# Shaping a minibinder for a peptidoglycan-binding protein

The target is a peptidoglycan-binding protein from Acidobacteriota, and the sequence here may be just one of its domains. The designed partner is an 89-residue helical minibinder.

Target sequence: MTAQKMLKGKNFYAGEETGKLDDATRDGLKKYQEANGLKVTGTLNQVTLEKMGIALTDKQKENAAMDSQ

Starting binder: SSMSEKEAKEQIALLKDAVEMLRAEIVSFAREGKDSMEEEMEETLNVIGLLIETLEEIAKEHPKFAKEIKKILKQFKEIEKDLKKIKNS

The predicted pose of the binder on its target:
């Protein structure tokens, strides 16, 4: 099962299963970000992962905040 | 904190979606070139690392999913390798 097929089922993708999968997948991510009040970057970032419900540990979140030191 | 078996299954499905989104990002990086997207590539490498850690934790706490998770981890590691090649080319 392709990601294109799964995204169609989630209403984030309207393209064909062709060489355009990557453009349509990125557009779907941008629409998801917009619908959820996130910065529309078309890229997966930590805030987007958290909004999707991906379980990041408190340690992972803390390390990212402290990494600039 | 541990998650239930149901929650683990849901996380695995979300992480499969993330694989395909990352594949799309890698293609964009390859087309635009490493010099114009360096910050985005660094952020994406960081994200891949976070997702690998999450999958490894799920496999550790829910051994019944370990084989399925190993397949997903292979995809994340392949994407990570491809991104490093683009970044260093």
């Amino acid at each position: 099962m392709t990601a294109q097929k799964m995204l169609k089922g989630k209403n984030f993708y309207a393209g064909e299963e062709t060489g355009k999968l990557d453009d349509a997948t990125r557009d779907g991510l941008k629409k998801y970000q917009e619908a959820n009040g996130l910065k529309v970057t078309g890229t997966l970032n930590q805030v987007t992962l958290e909004k999707m419900g991906i379980a990041l540990t408190d340690k992972q979140k803390e390390n990212a905040a402290m990494d600039s030191q | 904190s541990s998650m239930s078996e149901k929650e683990a299954k849901e996380q695995i499905a979300l992480l499969k979606d993330a694989v395909e989104m990352l594949r799309a990002e890698i293609v964009s990086f390859a087309r635009e070139g490493k010099d114009s997207m360096e910050e985005e590539m660094e952020e994406t490498l960081n994200v891949i690392g976070l997702l690998i850690e999450t999958l490894e934790e799920i496999a550790k706490e829910h051994p019944k999913f370990a084989k399925e998770i190993k397949k997903i981890l292979k995809q994340f590691k392949e994407i990570e390798k491809d991104l490093k090649k683009i970044k260093n080319s």

The target's site includes a hydrophobic stretch formed by Leu44, Leu49, Met52 and Ile54, with exposed loop backbone at Leu44, Gly53 and Ala55. Charged Asp22, Asp23 and Arg26 lie on one flank, and polar Gln60 on another. The binder meets this surface with its first two helices.

All structures and binding outcomes here come from computation, not experiment. Each round makes substitutions in the reference, the best design up to that point.

## Round 1: Q11R/E25D

The pair Q11R/E25D is predicted to be harmful, so the starting design remains the reference. In helix 1, the binder's Gln11 hydrogen-bonds to the backbone of target Gly53 and Ala55. Its Glu25 lies against target Thr43 and bonds to the backbone of Leu44.

The variant cannot be placed reliably on the target. Backbone hydrogen bonds demand precise reach, which a longer arginine or a shorter aspartate may lack, but either substitution could be responsible.

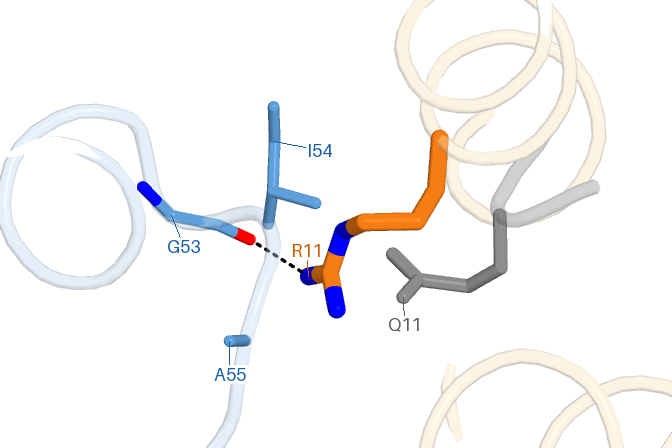
Q11R near target Gly53, Ile54 and Ala55, with the old side chain in gray, the new one in orange and target residues in blue. The close-ups each come from a single predicted structure, whose polar contacts are dashed; the text follows the consensus of the predictions, so the two can differ.

## Round 2: Q11A/V47M

With Q11A/V47M, the binder is predicted to bind more weakly, and neither substitution is kept. Again, no dependable binding mode emerges. Alanine cannot make the side-chain hydrogen bonds of binder Gln11. In helix 2, Val47 rests against target Leu44, Asn45 and Leu49, where methionine may be too long. The two effects cannot be separated.

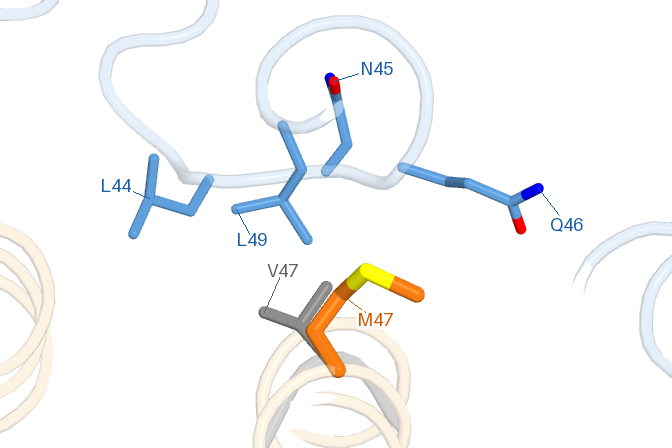
V47M near target Leu44, Asn45, Gln46 and Leu49, with the variant laid onto the earlier design's pose.

## Round 3: V27T

V27T is predicted to be harmless, with no real gain, and the reference stands. The binder's Val27, in helix 1, leans on target Asp22. Threonine has nearly the same shape, so it keeps that contact while its hydroxyl adds a hydrogen bond. The new bond may simply replace one that the aspartate could make with water.

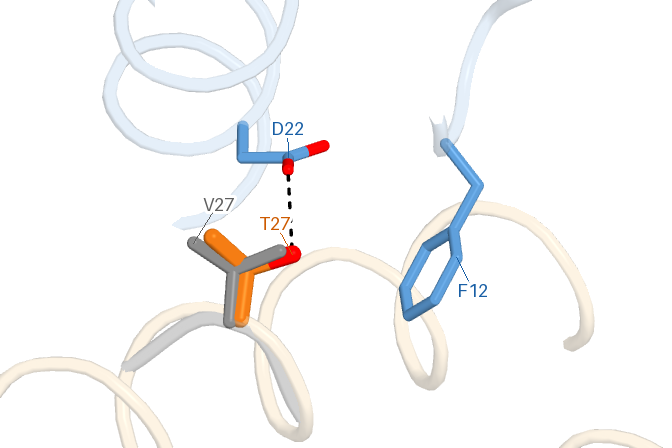
V27T with target Phe12 and Asp22, the old binder laid onto the new pose.

## Round 4: R31L/M37Q/V47G/E53I

Together, R31L/M37Q/V47G/E53I are predicted to be neutral and are not carried forward. Leucine at binder position 31 gives up a salt bridge to target Asp23, while Gln37 hydrogen-bonds to target Arg26, which methionine only grazed. Gly47 retains little of valine's contact with target Leu44 and Leu49. Ile53 lies against target Gln60 without glutamate's hydrogen bond.

The binder also shifts. Its Ala24 and Val27 leave target Asp22, while Met21, Glu43 and Leu50 pick up target Leu7, Thr43 and Leu56, respectively. Gains and losses may roughly cancel.

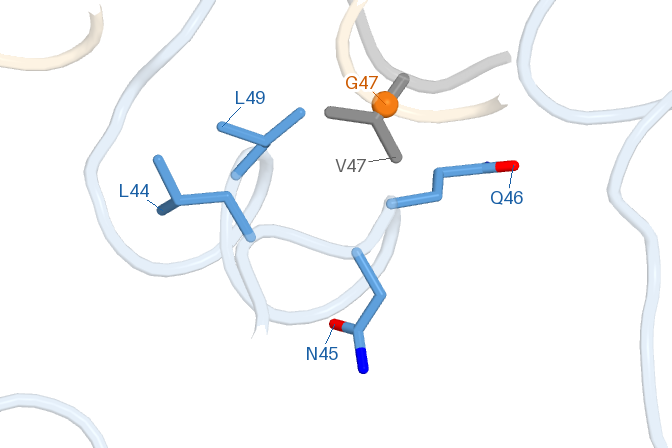
V47G beside target Leu44, Asn45, Gln46 and Leu49.

## Round 5: V27R

Predicted binding is about the same with V27R, so valine stays. Arginine preserves the contact with target Asp22 and adds a salt bridge. Exposed ion pairs often earn little once the costs of shedding water and ordering a long side chain are paid. As with threonine, a polar bond here brings no clear benefit.

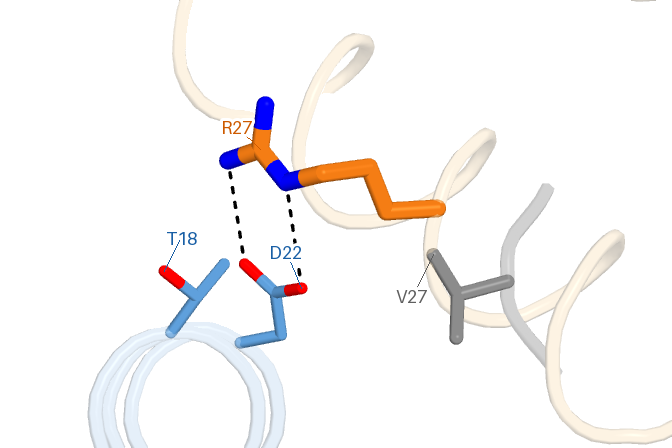
V27R with target Thr18 and Asp22.

## Round 6: S28I

S28I is predicted to be helpful and becomes the reference. In helix 1, the binder's Ser28 hydrogen-bonds to target Arg26. Isoleucine trades that bond for close contact with both Asp22 and Arg26. Charged residues have carbon-rich stems, and covering them is plausibly worth more than serine's bond.

Helix 2 gains contacts too: binder Glu40 meets target Thr41, and binder Thr44 bonds to the backbone of target Leu44. One possible cost is that binder Arg31 now sits near the similarly charged target Arg26.

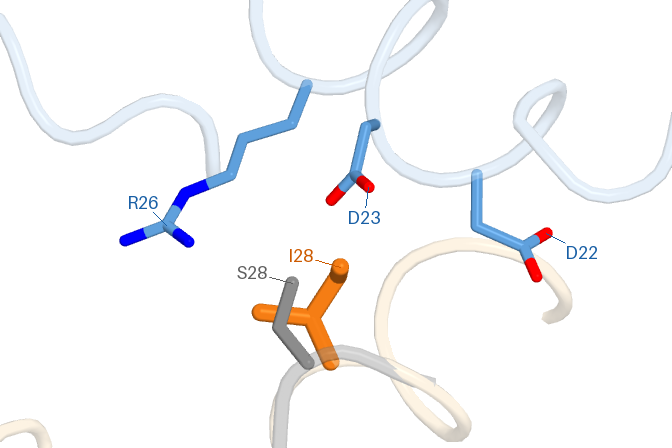
S28I alongside target Asp22, Asp23 and Arg26.

## Round 7: V27T

On the new reference, V27T is again predicted to be harmless but no improvement, and it is set aside. Threonine keeps valine's contact with target Asp22 and adds a hydrogen bond, while binder Glu40 also reaches target Thr43. Position 27 appears tolerant even with a larger neighbor.

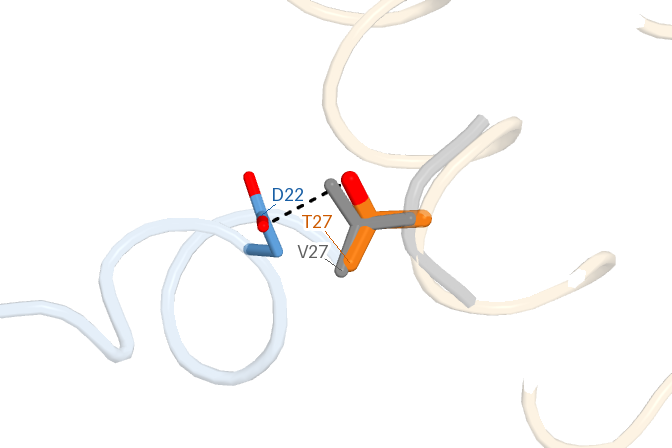
V27T next to target Asp22.

## Round 8: L14I/E25P

The L14I/E25P variant is predicted to bind far more weakly and is dropped. In the reference, binder Leu14 covers target Gly53 and Ile54, while Glu25 touches target Thr43 and Leu44 and bonds to the latter's backbone.

The variant has no trustworthy placement. Proline is the natural suspect, since it removes glutamate's bonding group and tends to kink a helix. Isoleucine's branching near the backbone could also spoil the fit.

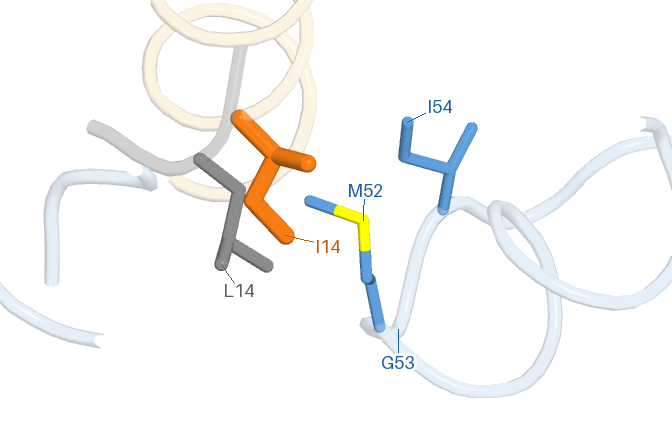
L14I near target Met52, Gly53 and Ile54.

## Round 9: F29L

F29L is predicted to be harmful, so phenylalanine is retained. The ring of binder Phe29, in helix 1, reaches target Thr43, but the smaller leucine makes no lasting contact with the target.

Binder Glu25 also loses its close fit against target Leu44, and the contacts that binder Glu40 and Thr44 gained in round 6 disappear. The ring may therefore brace both helices against this loop.

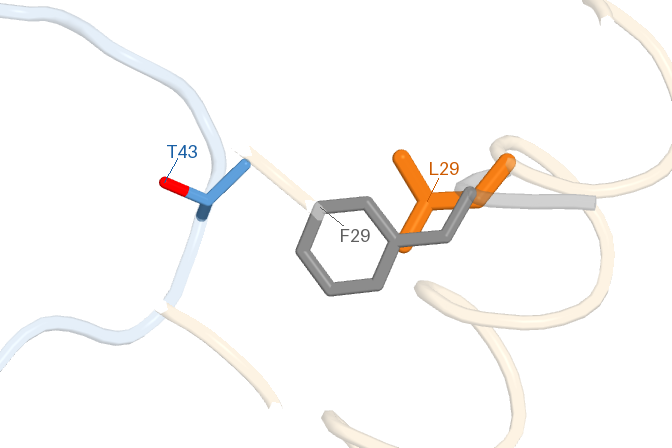
F29L with target Thr43.

## Round 10: A18L/M21I

A18L/M21I is predicted to bind more tightly and takes over as the reference. The binder's Ala18 only brushes target Leu44 and Ile54, whereas leucine settles against both. One helical turn along, binder Met21 touches target Met6, Leu7, Leu44 and Met52, while its isoleucine replacement sits against Thr25 and Leu44.

Better filling of the hydrophobic patch is a plausible explanation, though neither substitution is tested alone. The gain comes despite some losses, including binder Leu14's contact with target Gly53 and binder Thr54's bond to the backbone of target Ala55.

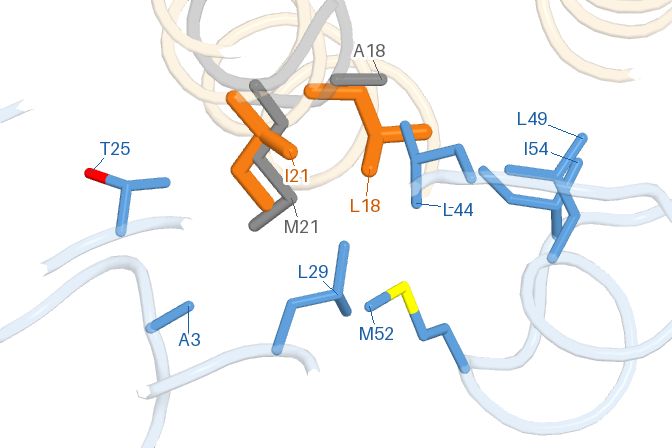
M21I and A18L among target Ala3, Thr25, Leu29, Leu44, Leu49, Met52 and Ile54.

## Round 11: A24K

With A24K, the binder is predicted to bind more weakly, and alanine stays. Both side chains at this helix 1 position contact target Asp22 and Thr25, so the contacts do not explain the decline. Lysine forms no salt bridge with the aspartate, and its bulk may be awkward where the helix approaches the target closely.

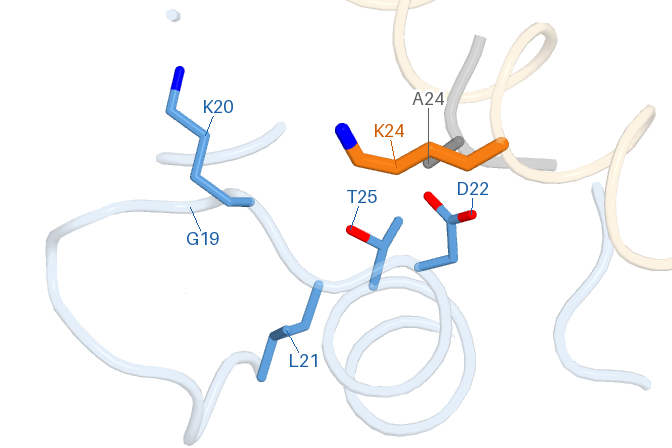
A24K near target Gly19, Lys20, Leu21, Asp22 and Thr25.

## Round 12: L14V/E32R/N46F/L51K

The combination L14V/E32R/N46F/L51K is predicted to be very harmful and is discarded. In the reference, binder Leu14 and Leu51 rest on target Ile54 and Leu49, respectively. Binder Glu32 forms a salt bridge with target Arg26, and Asn46 just skims target Gln46.

The variant finds no convincing position on the target. Valine shortens a hydrophobic contact, arginine turns attraction into likely repulsion, phenylalanine adds bulk, and lysine brings charge to a greasy surface. Any of these could contribute.

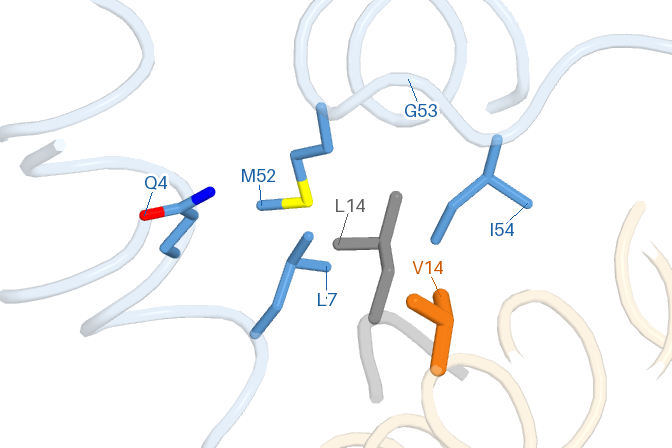
L14V near target Gln4, Leu7, Met52, Gly53 and Ile54.

## Round 13: E57R

E57R is predicted to be helpful and joins the reference. Binder Glu57, in helix 2, has no persistent partner on the target. Arginine lies along target Thr57 and hydrogen-bonds to Gln60 and the backbone of Ala55. Its length and hydrogen-bond donors seem well suited to this polar edge, where it extends the interface without displacing an existing contact.

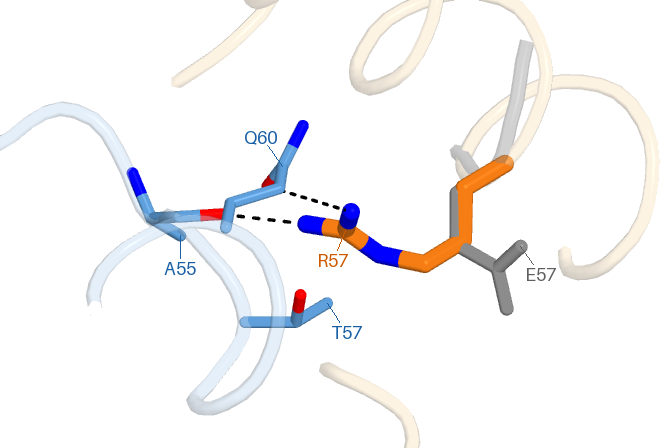
E57R with target Ala55, Thr57 and Gln60.

## Round 14: L51H/E53F

Much weaker binding is predicted for L51H/E53F, so the reference is unchanged. Binder Leu51 sits against target Leu49, but the more polar histidine only grazes Leu49 and Ile54. Phenylalanine at binder position 53 loses glutamate's hydrogen bond to target Gln60 and finds no replacement.

The binder shifts, bringing its Leu18 and Ile21 to target Leu49 and Leu7. Its Gln11 loses the bond to target Gly53, and both Gln11 and Leu15 leave target Ile54. Position 53 took isoleucine in the neutral round 4 combination, which casts suspicion on histidine without isolating it.

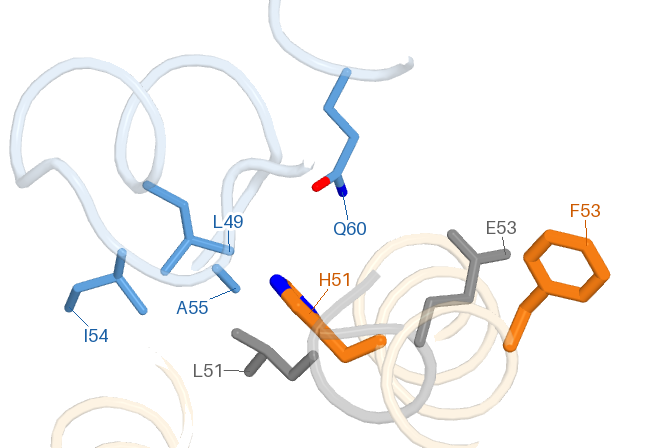
L51H and E53F near target Leu49, Ile54, Ala55 and Gln60.

## Round 15: E40K

E40K is predicted to make little difference and is not adopted. Lysine keeps the contact that binder Glu40 makes with target Thr41, adds a bond to that residue's backbone and reaches target Thr43. However, binder Glu43 loses its salt bridge to target Lys39, and binder Glu25 and Met37 lose close contact with target Leu44 and Arg26, respectively. It looks like an even trade.

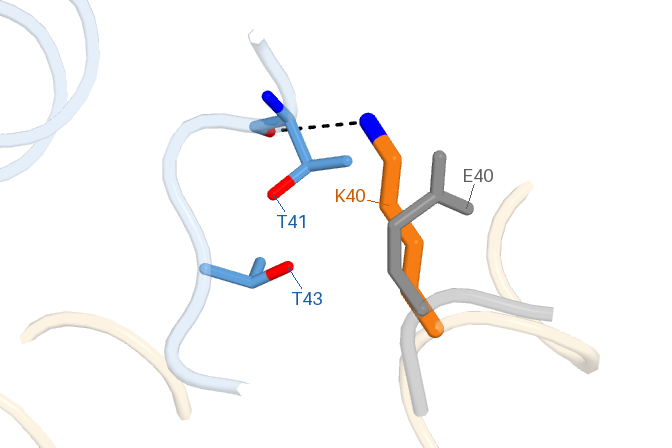
E40K beside target Thr41 and Thr43.

## Round 16: E20P/A30K/V47A/L55A

The E20P/A30K/V47A/L55A variant is predicted to bind more tightly, and all four substitutions are kept. Proline gives up binder Glu20's contact with target Ala3, while binder positions 30 and 55 have no sustained target contact before or after. Ala47 keeps valine's contacts with target Asn45 and Leu49 but lets go of Leu44.

Binder Leu14 regains target Gly53 and Leu18 reaches target Leu49, although binder Leu15 and Glu43 leave target Ile54 and Asn45. A smaller residue at position 47 may let the helices settle differently, but no single substitution can take the credit.

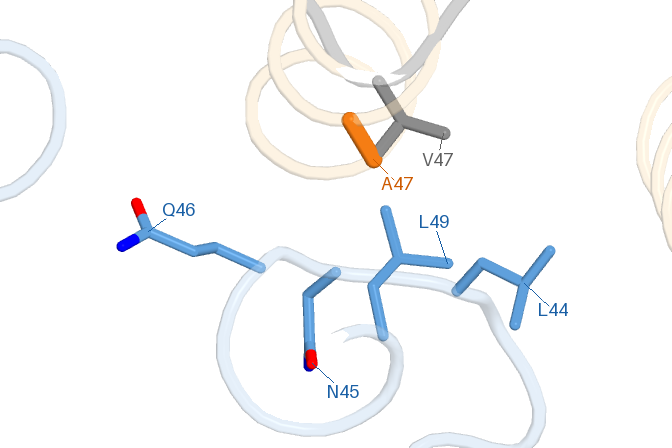
V47A beside target Leu44, Asn45, Gln46 and Leu49.

## What this target wants from a binder

The best design overall is the round 16 variant, carrying A18L/E20P/M21I/S28I/A30K/V47A/L55A/E57R. It is predicted to bind much more tightly than the starting design, with a confidently modelled interface.

Final binder: SSMSEKEAKEQIALLKDLVPILRAEIVIFKREGKDSMEEEMEETLNAIGLLIETAERIAKEHPKFAKEIKKILKQFKEIEKDLKKIKNS

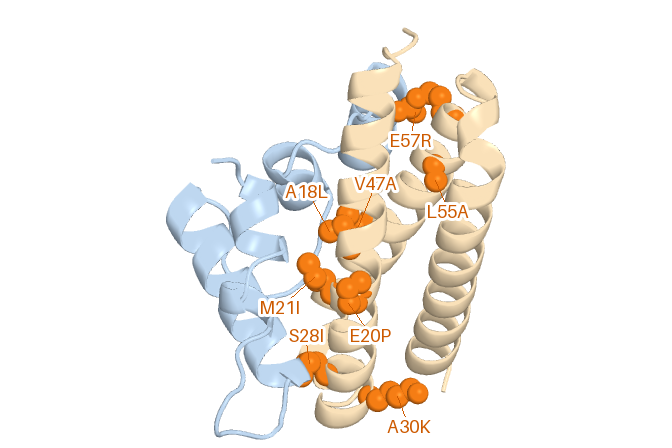
The whole final complex, with the target in pale blue, the binder in pale orange and side chains that differ from the start as orange spheres.

The predictions favor a hydrophobic center, with binder Leu14, Leu18, Ile21, Leu22 and Leu51 covering target Leu44, Leu49 and Ile54. Beside it, they favor Ile28 against target Asp22 and Arg26, Phe29's ring against target Thr43, and small side chains at binder position 24 and perhaps 47.

The favored polar residues reach the target's exposed backbone: binder Gln11 to Gly53 and Ala55, Glu25 and Thr44 to Leu44, and Arg57 to Ala55 as well as the nearby Gln60. Extra polar bonds from binder positions 27 and 40 bring no predicted gain.

The clearest substitutions to avoid are lysine at binder position 24 and leucine at 29. The predictions also discourage replacing Gln11, Leu14, Glu25 or Leu51, though that evidence comes only from combined substitutions.